# A minibinder against molybdopterin-guanine dinucleotide biosynthesis protein B

A helical tryptophan marks this site on molybdopterin-guanine dinucleotide biosynthesis protein B from a Thorarchaeota archaeon, amid leucines, glycine-containing loops and scattered charges.

Target sequence: MRVFSVSGFSGTGKTTLMEAIVREILSQGYAVITVKSSQHDPKEEEGTDTWKHQLAGAIESIFYGPSNKEKSLKEIVGNSVSDFLIVEGMKTSPIPKFWCIGNSPLGDTIPTQVLAIISWDSGKVENKYGIPILEPENIDQIVSIIIKEAIELDKLNL

Starting binder: SEEEKRKRILRQFEILYIQIKKVLDKLKKGVKATIQDVKDFIEFMKEQYAKVKKEAGGGDPELMEQAKKVAKLIQELEEFVKKLEKEQ

Here is the predicted structure of the unmutated complex.
């Protein structure tokens, strides 16, 4: 099972992009599991990000927060037969990732292992890191990067 | 090869079955969703089912059996949504 992350600050469209990624991966005939990483457990919710991932076609969607953070990511997903694990969050991890910036300017720093910046208006973003700058509707290119660059979860100590 | 294609198609039906089954089971346990969100999920599953069924063709009994299992599960989910609409 290979892993990739969709990261960014709150309000940068991560969940919407995550749903589009899950739909496209399924449409290409792959199985996908999602994990939502957060510093806060969900209070109650039917509108949760994990439920949205599951309605987009994820086989399983798992919340990874304070109540289960003592477990590794590998322990949380278990021995699933999924082709891909897509993580929403974990921006400081060594997981290959997208960095979602919404309408914001690109900051002076980005996390490690960022393979593309996802902006709502790529034409307004200075490309100072020499990596692709994509928009959410570039779903074919976005998923192509995931399929090519996702790495085996077993190669990460997470 | 034809056997690799057959295995891939079987796996695609299994994936669809698992996805639909999990959503249906959560809805039956009372996990709330908007009617529109469930309808959108059904439409997406039907689109994927149609693609896989077209690739499967009609000549392989095991592929046809798996297609019938997925189709029945889609129907169960559609009937469940009709009940939810009636209760609103």
């Amino acid at each position: 099972m290979r892993v990739f992350s969709v990261s960014g600050f709150s309000g940068t469209g991560k969940t919407t992009l995550m749903e589009a990624i899950v739909r496209e991966i399924l449409s290409q005939g792959y199985a996908v599991i999602t994990v939502k990483s957060s510093q806060h457990d969900p209070k109650e919710e039917e509108g949760t990000d994990t439920w949205k991932h599951q309605l987009a076609g994820a086989i399983e969607s798992i919340f990874y927060g304070p109540s289960n953070k003592e477990k590794s990511l590998k322990e949380i997903v278990g021995n699933s037969v999924s082709d891909f694990l897509i993580v929403e969050g974990m921006k400081t991890s060594p997981i290959p990732k997208f960095w979602c910036i919404g309408n914001s300017p690109l900051g002076d720093t980005i996390p490690t292992q960022v393979l593309a910046i996802i902006s709502w208006d790529s034409g307004k973003v200075e490309n100072k890191y020499g990596i692709p700058i994509l928009e959410p509707e570039n779903i074919d290119q976005i998923v192509s990067i995931i399929i090519k660059e996702a790495i085996e979860l077993d190669k990460l100590n997470l | 090869s034809e056997e690799e294609k057959r295995k891939r198609i079987l796996r695609q039906f299994e994936i669809l079955y698992i996805q639909i089954k999990k959503v249906l089971d959560k809805l039956k346990k009372g996990v709330k969703a908007t009617i529109q969100d469930v309808k959108d999920f059904i439409e997406f599953m039907k689109e994927q089912y149609a693609k896989v069924k077209k690739e499967a063709g009609g000549g392989d009994p095991e592929l046809m059996e798996q297609a019938k299992k997925v189709a029945k599960l889609i129907q169960e989910l559609e009937e469940f949504v009709k009940k939810l609409e009636k209760e609103q």

All structures and binding changes described here were predicted computationally, and none was confirmed by measurement.

Initially, the binder's first helix ran from the target's Asp83 past Gly57 to that tryptophan, Trp51, which the following loop also touched. Its second helix met the target's Arg23, Leu26, Ser27 and Leu55. Each candidate introduced mutations into the running best binder.

## Gln12 to Leu and Lys22 to Tyr

This candidate was predicted to bind less tightly than the starting design. Leu12 still touched the target's Gly29, but Tyr22 exchanged lysine's salt bridge to Glu60 and hydrogen bond to the Ile59 backbone for contact with Gln54. The lost polar pairing may have mattered, though neither mutation was isolated.

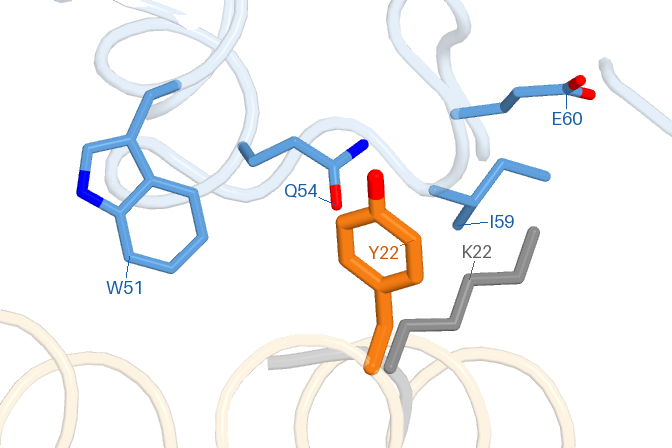
Lys22 to Tyr near the target's Gln54, Ile59 and Glu60, with the old side chain gray, the new orange and target residues blue. These views use one predicted model apiece and draw its polar contacts as dashes; the text counts only contacts that most of the models share.

## Lys26 to Met and Gln48 to Tyr

The predicted effect was negative. Met26 stayed against the target's Trp51 and Gln54 without lysine's hydrogen bond to the latter. On the second helix, Tyr48 abandoned a hydrogen bond to the target's Ser27 and leaned on Leu26. Either change could have been responsible.

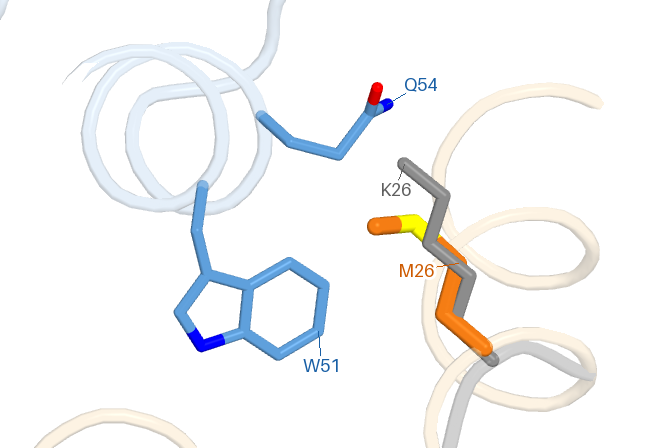
Lys26 to Met beside the target's Trp51 and Gln54.

## Ala33 to Ser

Binding was probably tighter in the model, and this candidate became the running best. The loop serine kept alanine's contact with the target's Trp51 and added a hydrogen bond, while one from the binder's Lys32 backbone disappeared. A small hydroxyl plausibly suited the indole, which offers a polar NH beside its nonpolar face.

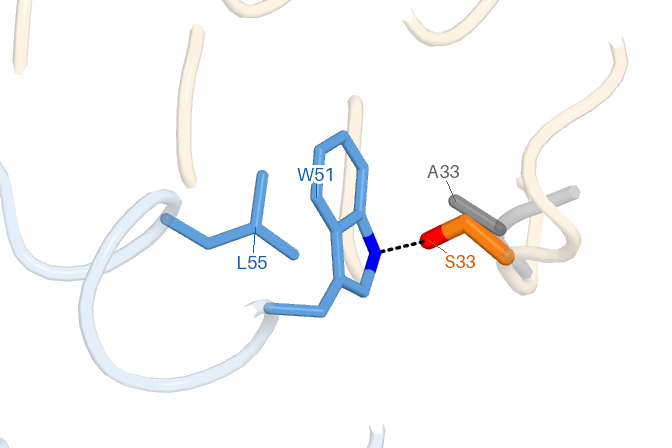
Ala33 to Ser beside the target's Trp51 and Leu55.

## Lys26 to Leu

Taken alone, this mutation was predicted to leave binding about the same, and it was not kept. Leucine lay against the target's Trp51 and Gln54, giving up the hydrogen bond to Gln54. Nonpolar contact apparently sufficed here.

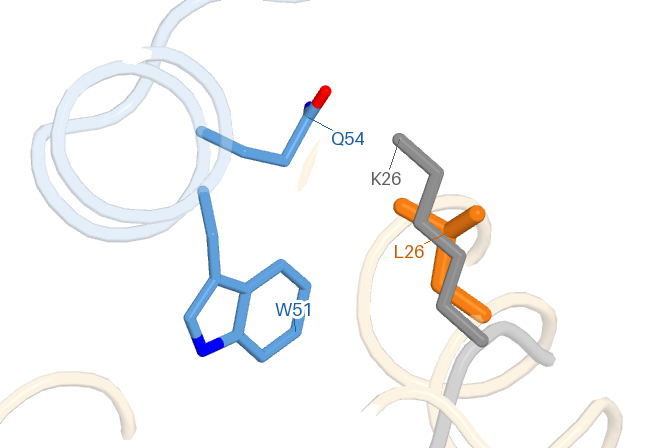
Lys26 to Leu beside the target's Trp51 and Gln54.

## Phe44 to Glu

The computed effect was unfavorable. On the second helix, phenylalanine had covered the target's Arg23, Leu26 and Ala56, whereas glutamate made only a salt bridge to Arg23. An ion pair evidently did not repay the lost hydrophobic cover.

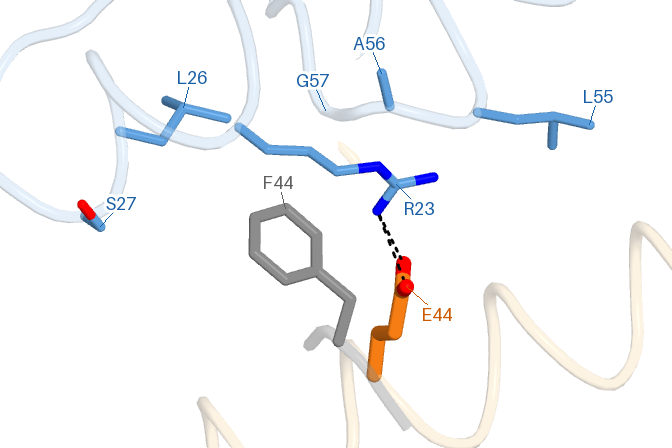
Phe44 to Glu near the target's Arg23, Leu26 and Ala56.

## Met45 to Lys

The model pointed to looser binding. Methionine had only grazed the target's Leu26, and lysine scarcely reached Gly57. Nearby, the binder's Phe44 lost the target's Arg23 and the binder's Gln19 lost Leu26, suggesting an indirect disturbance.

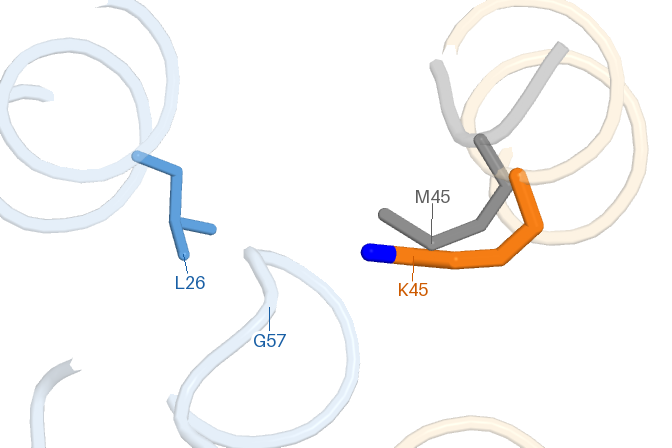
Met45 to Lys near the target's Leu26 and Gly57.

## Ile15 to Leu

This candidate was expected to bind about as tightly as the running best. Within the first helix, leucine retained contact with the target's Ala31 but lost Ile59. Either branched hydrocarbon seemed adequate, and isoleucine stayed.

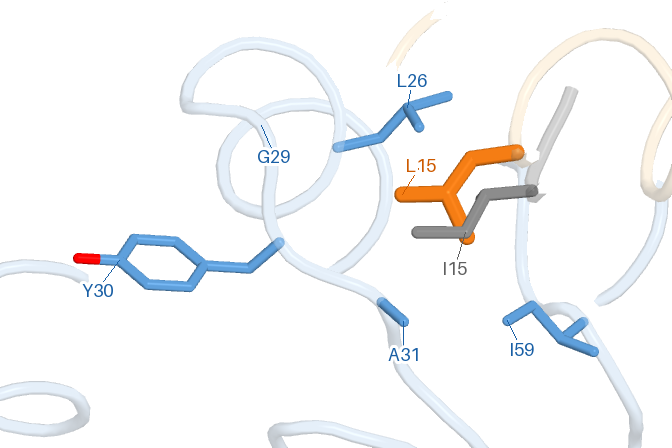
Ile15 to Leu near the target's Ala31 and Ile59.

## Phe41 to Ser

The predicted effect was strongly positive, making this the running best. Phenylalanine had rested against the target's Leu55; serine preserved that contact and hydrogen-bonded to its backbone. The binder's Leu16 reached the target's Leu26, and the binder's Gln19 moved its hydrogen bond from the backbone of Gly57 to that of Gln54. Removing the bulky ring may have let both helices settle more comfortably.

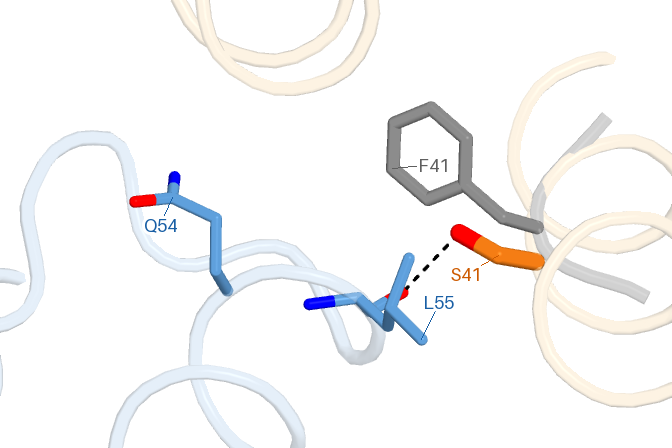
Phe41 to Ser beside the target's Gln54 and Leu55.

## Gln19 to Leu and Lys22 to Met

Predicted binding was essentially indistinguishable, and neither mutation was retained. Leu19 touched the target's Gly57 but could not hydrogen-bond to Gln54. Met22 met the target's Gln54 and Ile59 and lost the Glu60 salt bridge, which therefore looked dispensable in this combination.

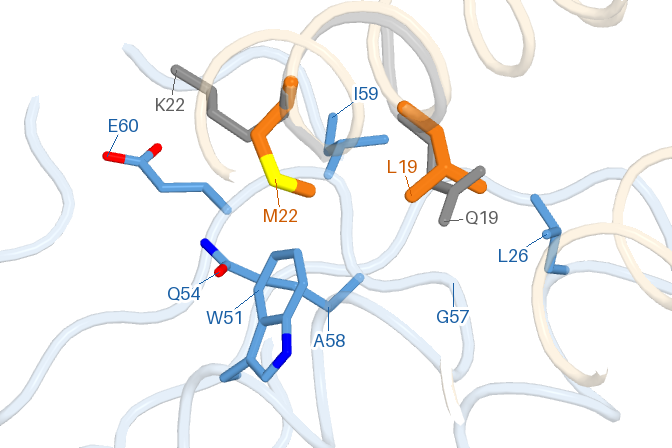
Gln19 to Leu and Lys22 to Met near the target's Gln54, Gly57, Ile59 and Glu60.

## Leu16 to Met

This variant was predicted to match the running best, which stood. Leucine had reached from the first helix to the target's Leu26, while methionine found no lasting partner. That contact seemed to contribute little.

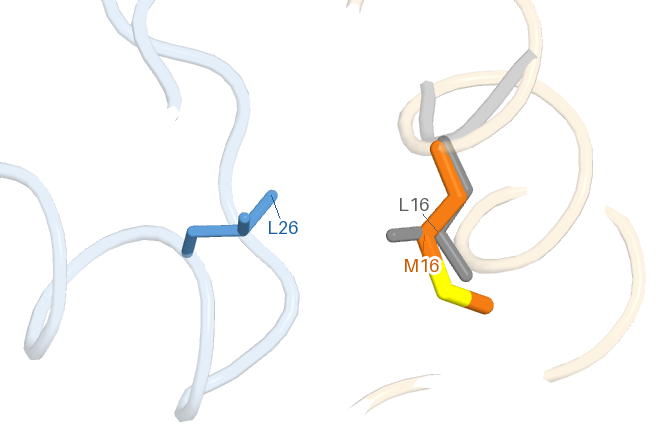
Leu16 to Met near the target's Leu26.

## Gln19 to Leu and Lys32 to Tyr

The computed effect was neutral, so both were set aside. Leu19 replaced a hydrogen bond with nonpolar contact at the target's Gln54. In the loop, Tyr32 turned from the target's Glu46 to Trp51, while the binder's Val31 lost contact with that ring and Ser33 lost its hydrogen bond. Gains and losses may have cancelled.

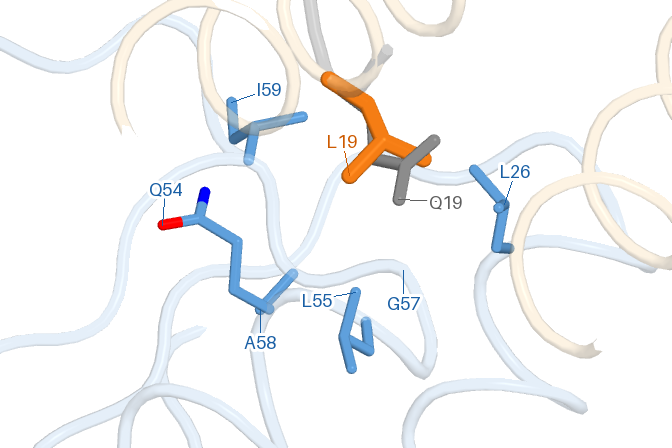
Gln19 to Leu near the target's Gln54 and Gly57.

## Gln12 to Arg and Gln19 to Ala

The model favored tighter binding, and both mutations were carried forward. Arg12 remained against the target's Gly29 and added a hydrogen bond to the Ser27 backbone. Ala19 kept contact with the target's Gly57 but gave up the bond to Gln54. A methyl group may fit well against glycine, though the mutations' contributions were not separated.

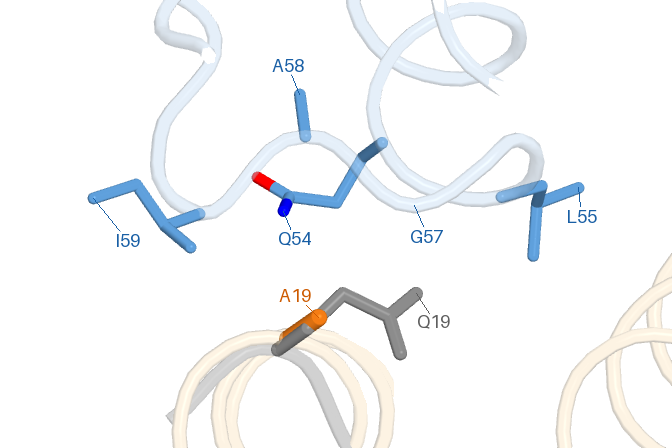
Gln19 to Ala near the target's Gln54 and Gly57.

## Glu2 to Arg and Arg12 to Lys

This candidate was predicted to bind as tightly as the running best, without displacing it. Position 2 had no persistent target contact in either form. Lys12 touched the target's Gly29 but lost the Ser27 hydrogen bond, suggesting that this bond was not essential.

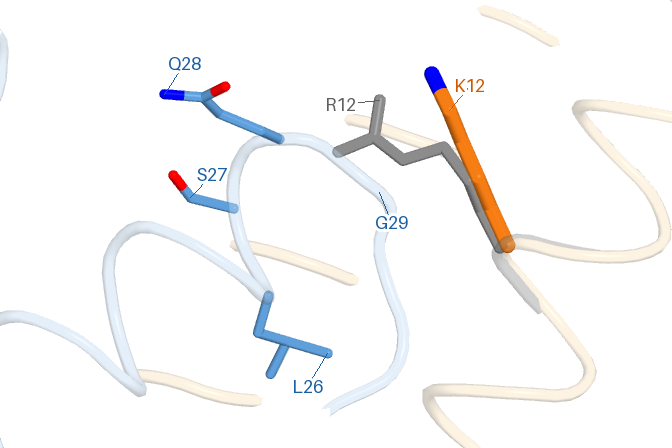
Arg12 to Lys near the target's Ser27 and Gly29.

## Arg11 to Ile and Ser41 to Ala

The predicted effect was again neutral. Ile11 lost the salt bridge to the target's Asp83, and Ala41 touched Leu55 without a hydrogen bond. Though neither was kept, the result suggested that smallness mattered more than the hydroxyl at position 41.

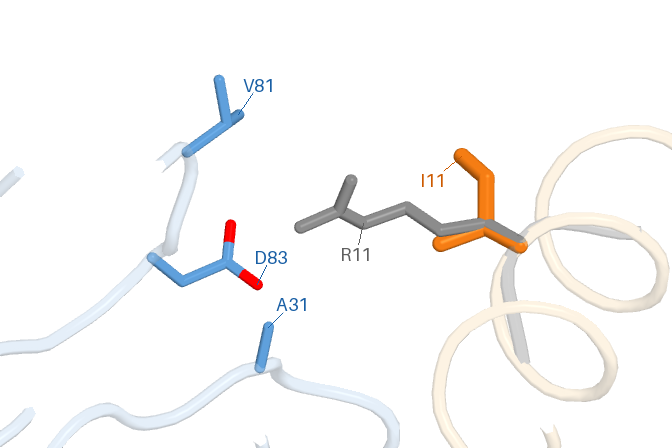
Arg11 to Ile near the target's Val81 and Asp83.

## Arg11 to Tyr and Leu16 to Ile

Computed binding was probably no different, and the running best remained. Tyr11 lay against the target's Asp83, substituting a hydrogen bond for the salt bridge. Ile16 lost the target's Leu26, which the binder's Met45 now touched, perhaps in compensation.

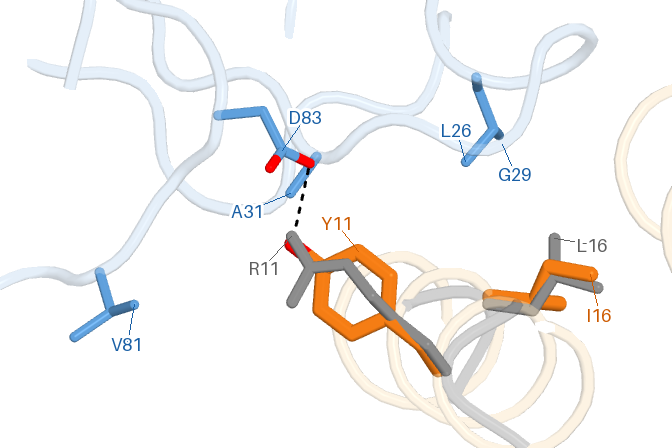
Arg11 to Tyr and Leu16 to Ile near the target's Leu26 and Asp83.

## Arg11 to His

Taken alone, histidine was expected to serve about as well as arginine, which stayed. It merely brushed the target's Gly29 and Asp83, further evidence that the salt bridge added little.

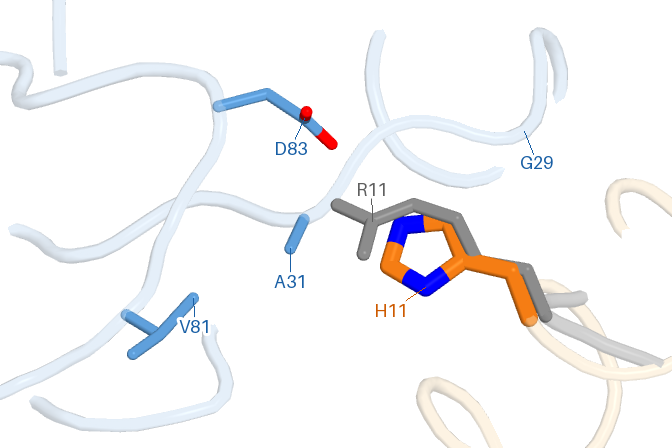
Arg11 to His near the target's Gly29 and Asp83.

## Ser41 to Glu

The predicted effect was negative. Glutamate touched the target's Leu55 but lost the backbone hydrogen bond. Since alanine had been tolerated without that bond, the likelier cause was added bulk or a negative charge near leucine and backbone oxygen.

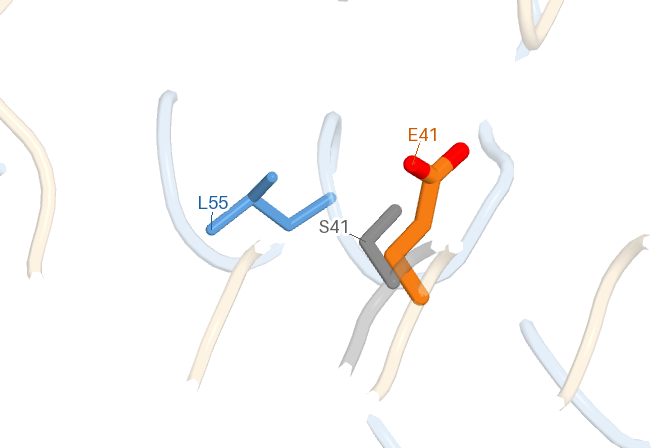
Ser41 to Glu beside the target's Leu55.

## Gln48 to Leu

The model indicated little change, and glutamine was retained. Leucine kept contact with the target's Ser27 and added Leu26, while the binder's Leu16 lost that same partner and Lys32 left Glu46. The exchange apparently brought no net gain.

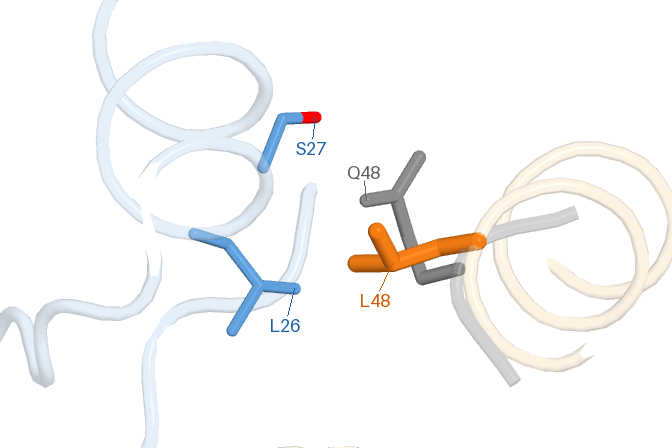
Gln48 to Leu beside the target's Leu26 and Ser27.

## The resulting design

The best design combined Gln12 to Arg, Gln19 to Ala, Ala33 to Ser and Phe41 to Ser. It was predicted to bind far better than the starting design, with a confidently modelled interface.

Final binder: SEEEKRKRILRRFEILYIAIKKVLDKLKKGVKSTIQDVKDSIEFMKEQYAKVKKEAGGGDPELMEQAKKVAKLIQELEEFVKKLEKEQ

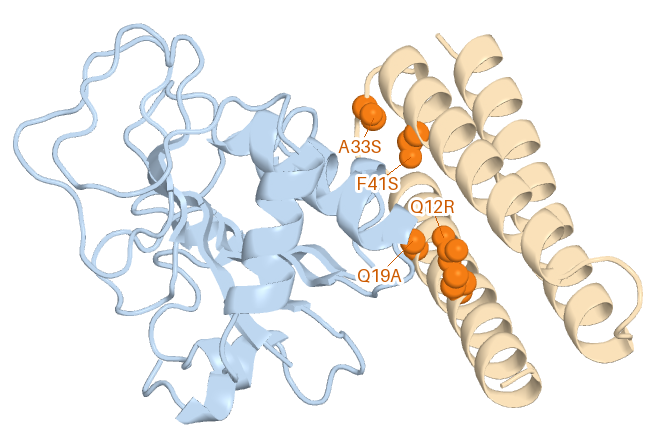
The final complex, with the target pale blue, the binder pale orange and side chains that differ from the start as orange spheres.

## What this target wants

The predictions favored a small residue at binder position 41 against the target's Leu55, and the hydrophobic Phe44 over the target's Arg23 and Leu26. Around the target's Trp51, they favored the hydroxyl of Ser33, alongside nonpolar contact from binder positions 23, 26, 27 and 31, of which only 26 was varied. Arg12 and Ala19 were favored as a pair, facing the target's Gly29 and Gly57, with lysine apparently acceptable at 12.

Binder positions 11, 15 and 16 appeared tolerant, and the salt bridges to the target's Asp83 and Glu60 replaceable. The predictions disfavored phenylalanine or glutamate at 41, glutamate at 44 and lysine at 45. Tyrosine at 22 or 48 also warrants caution, although each appeared only alongside another mutation.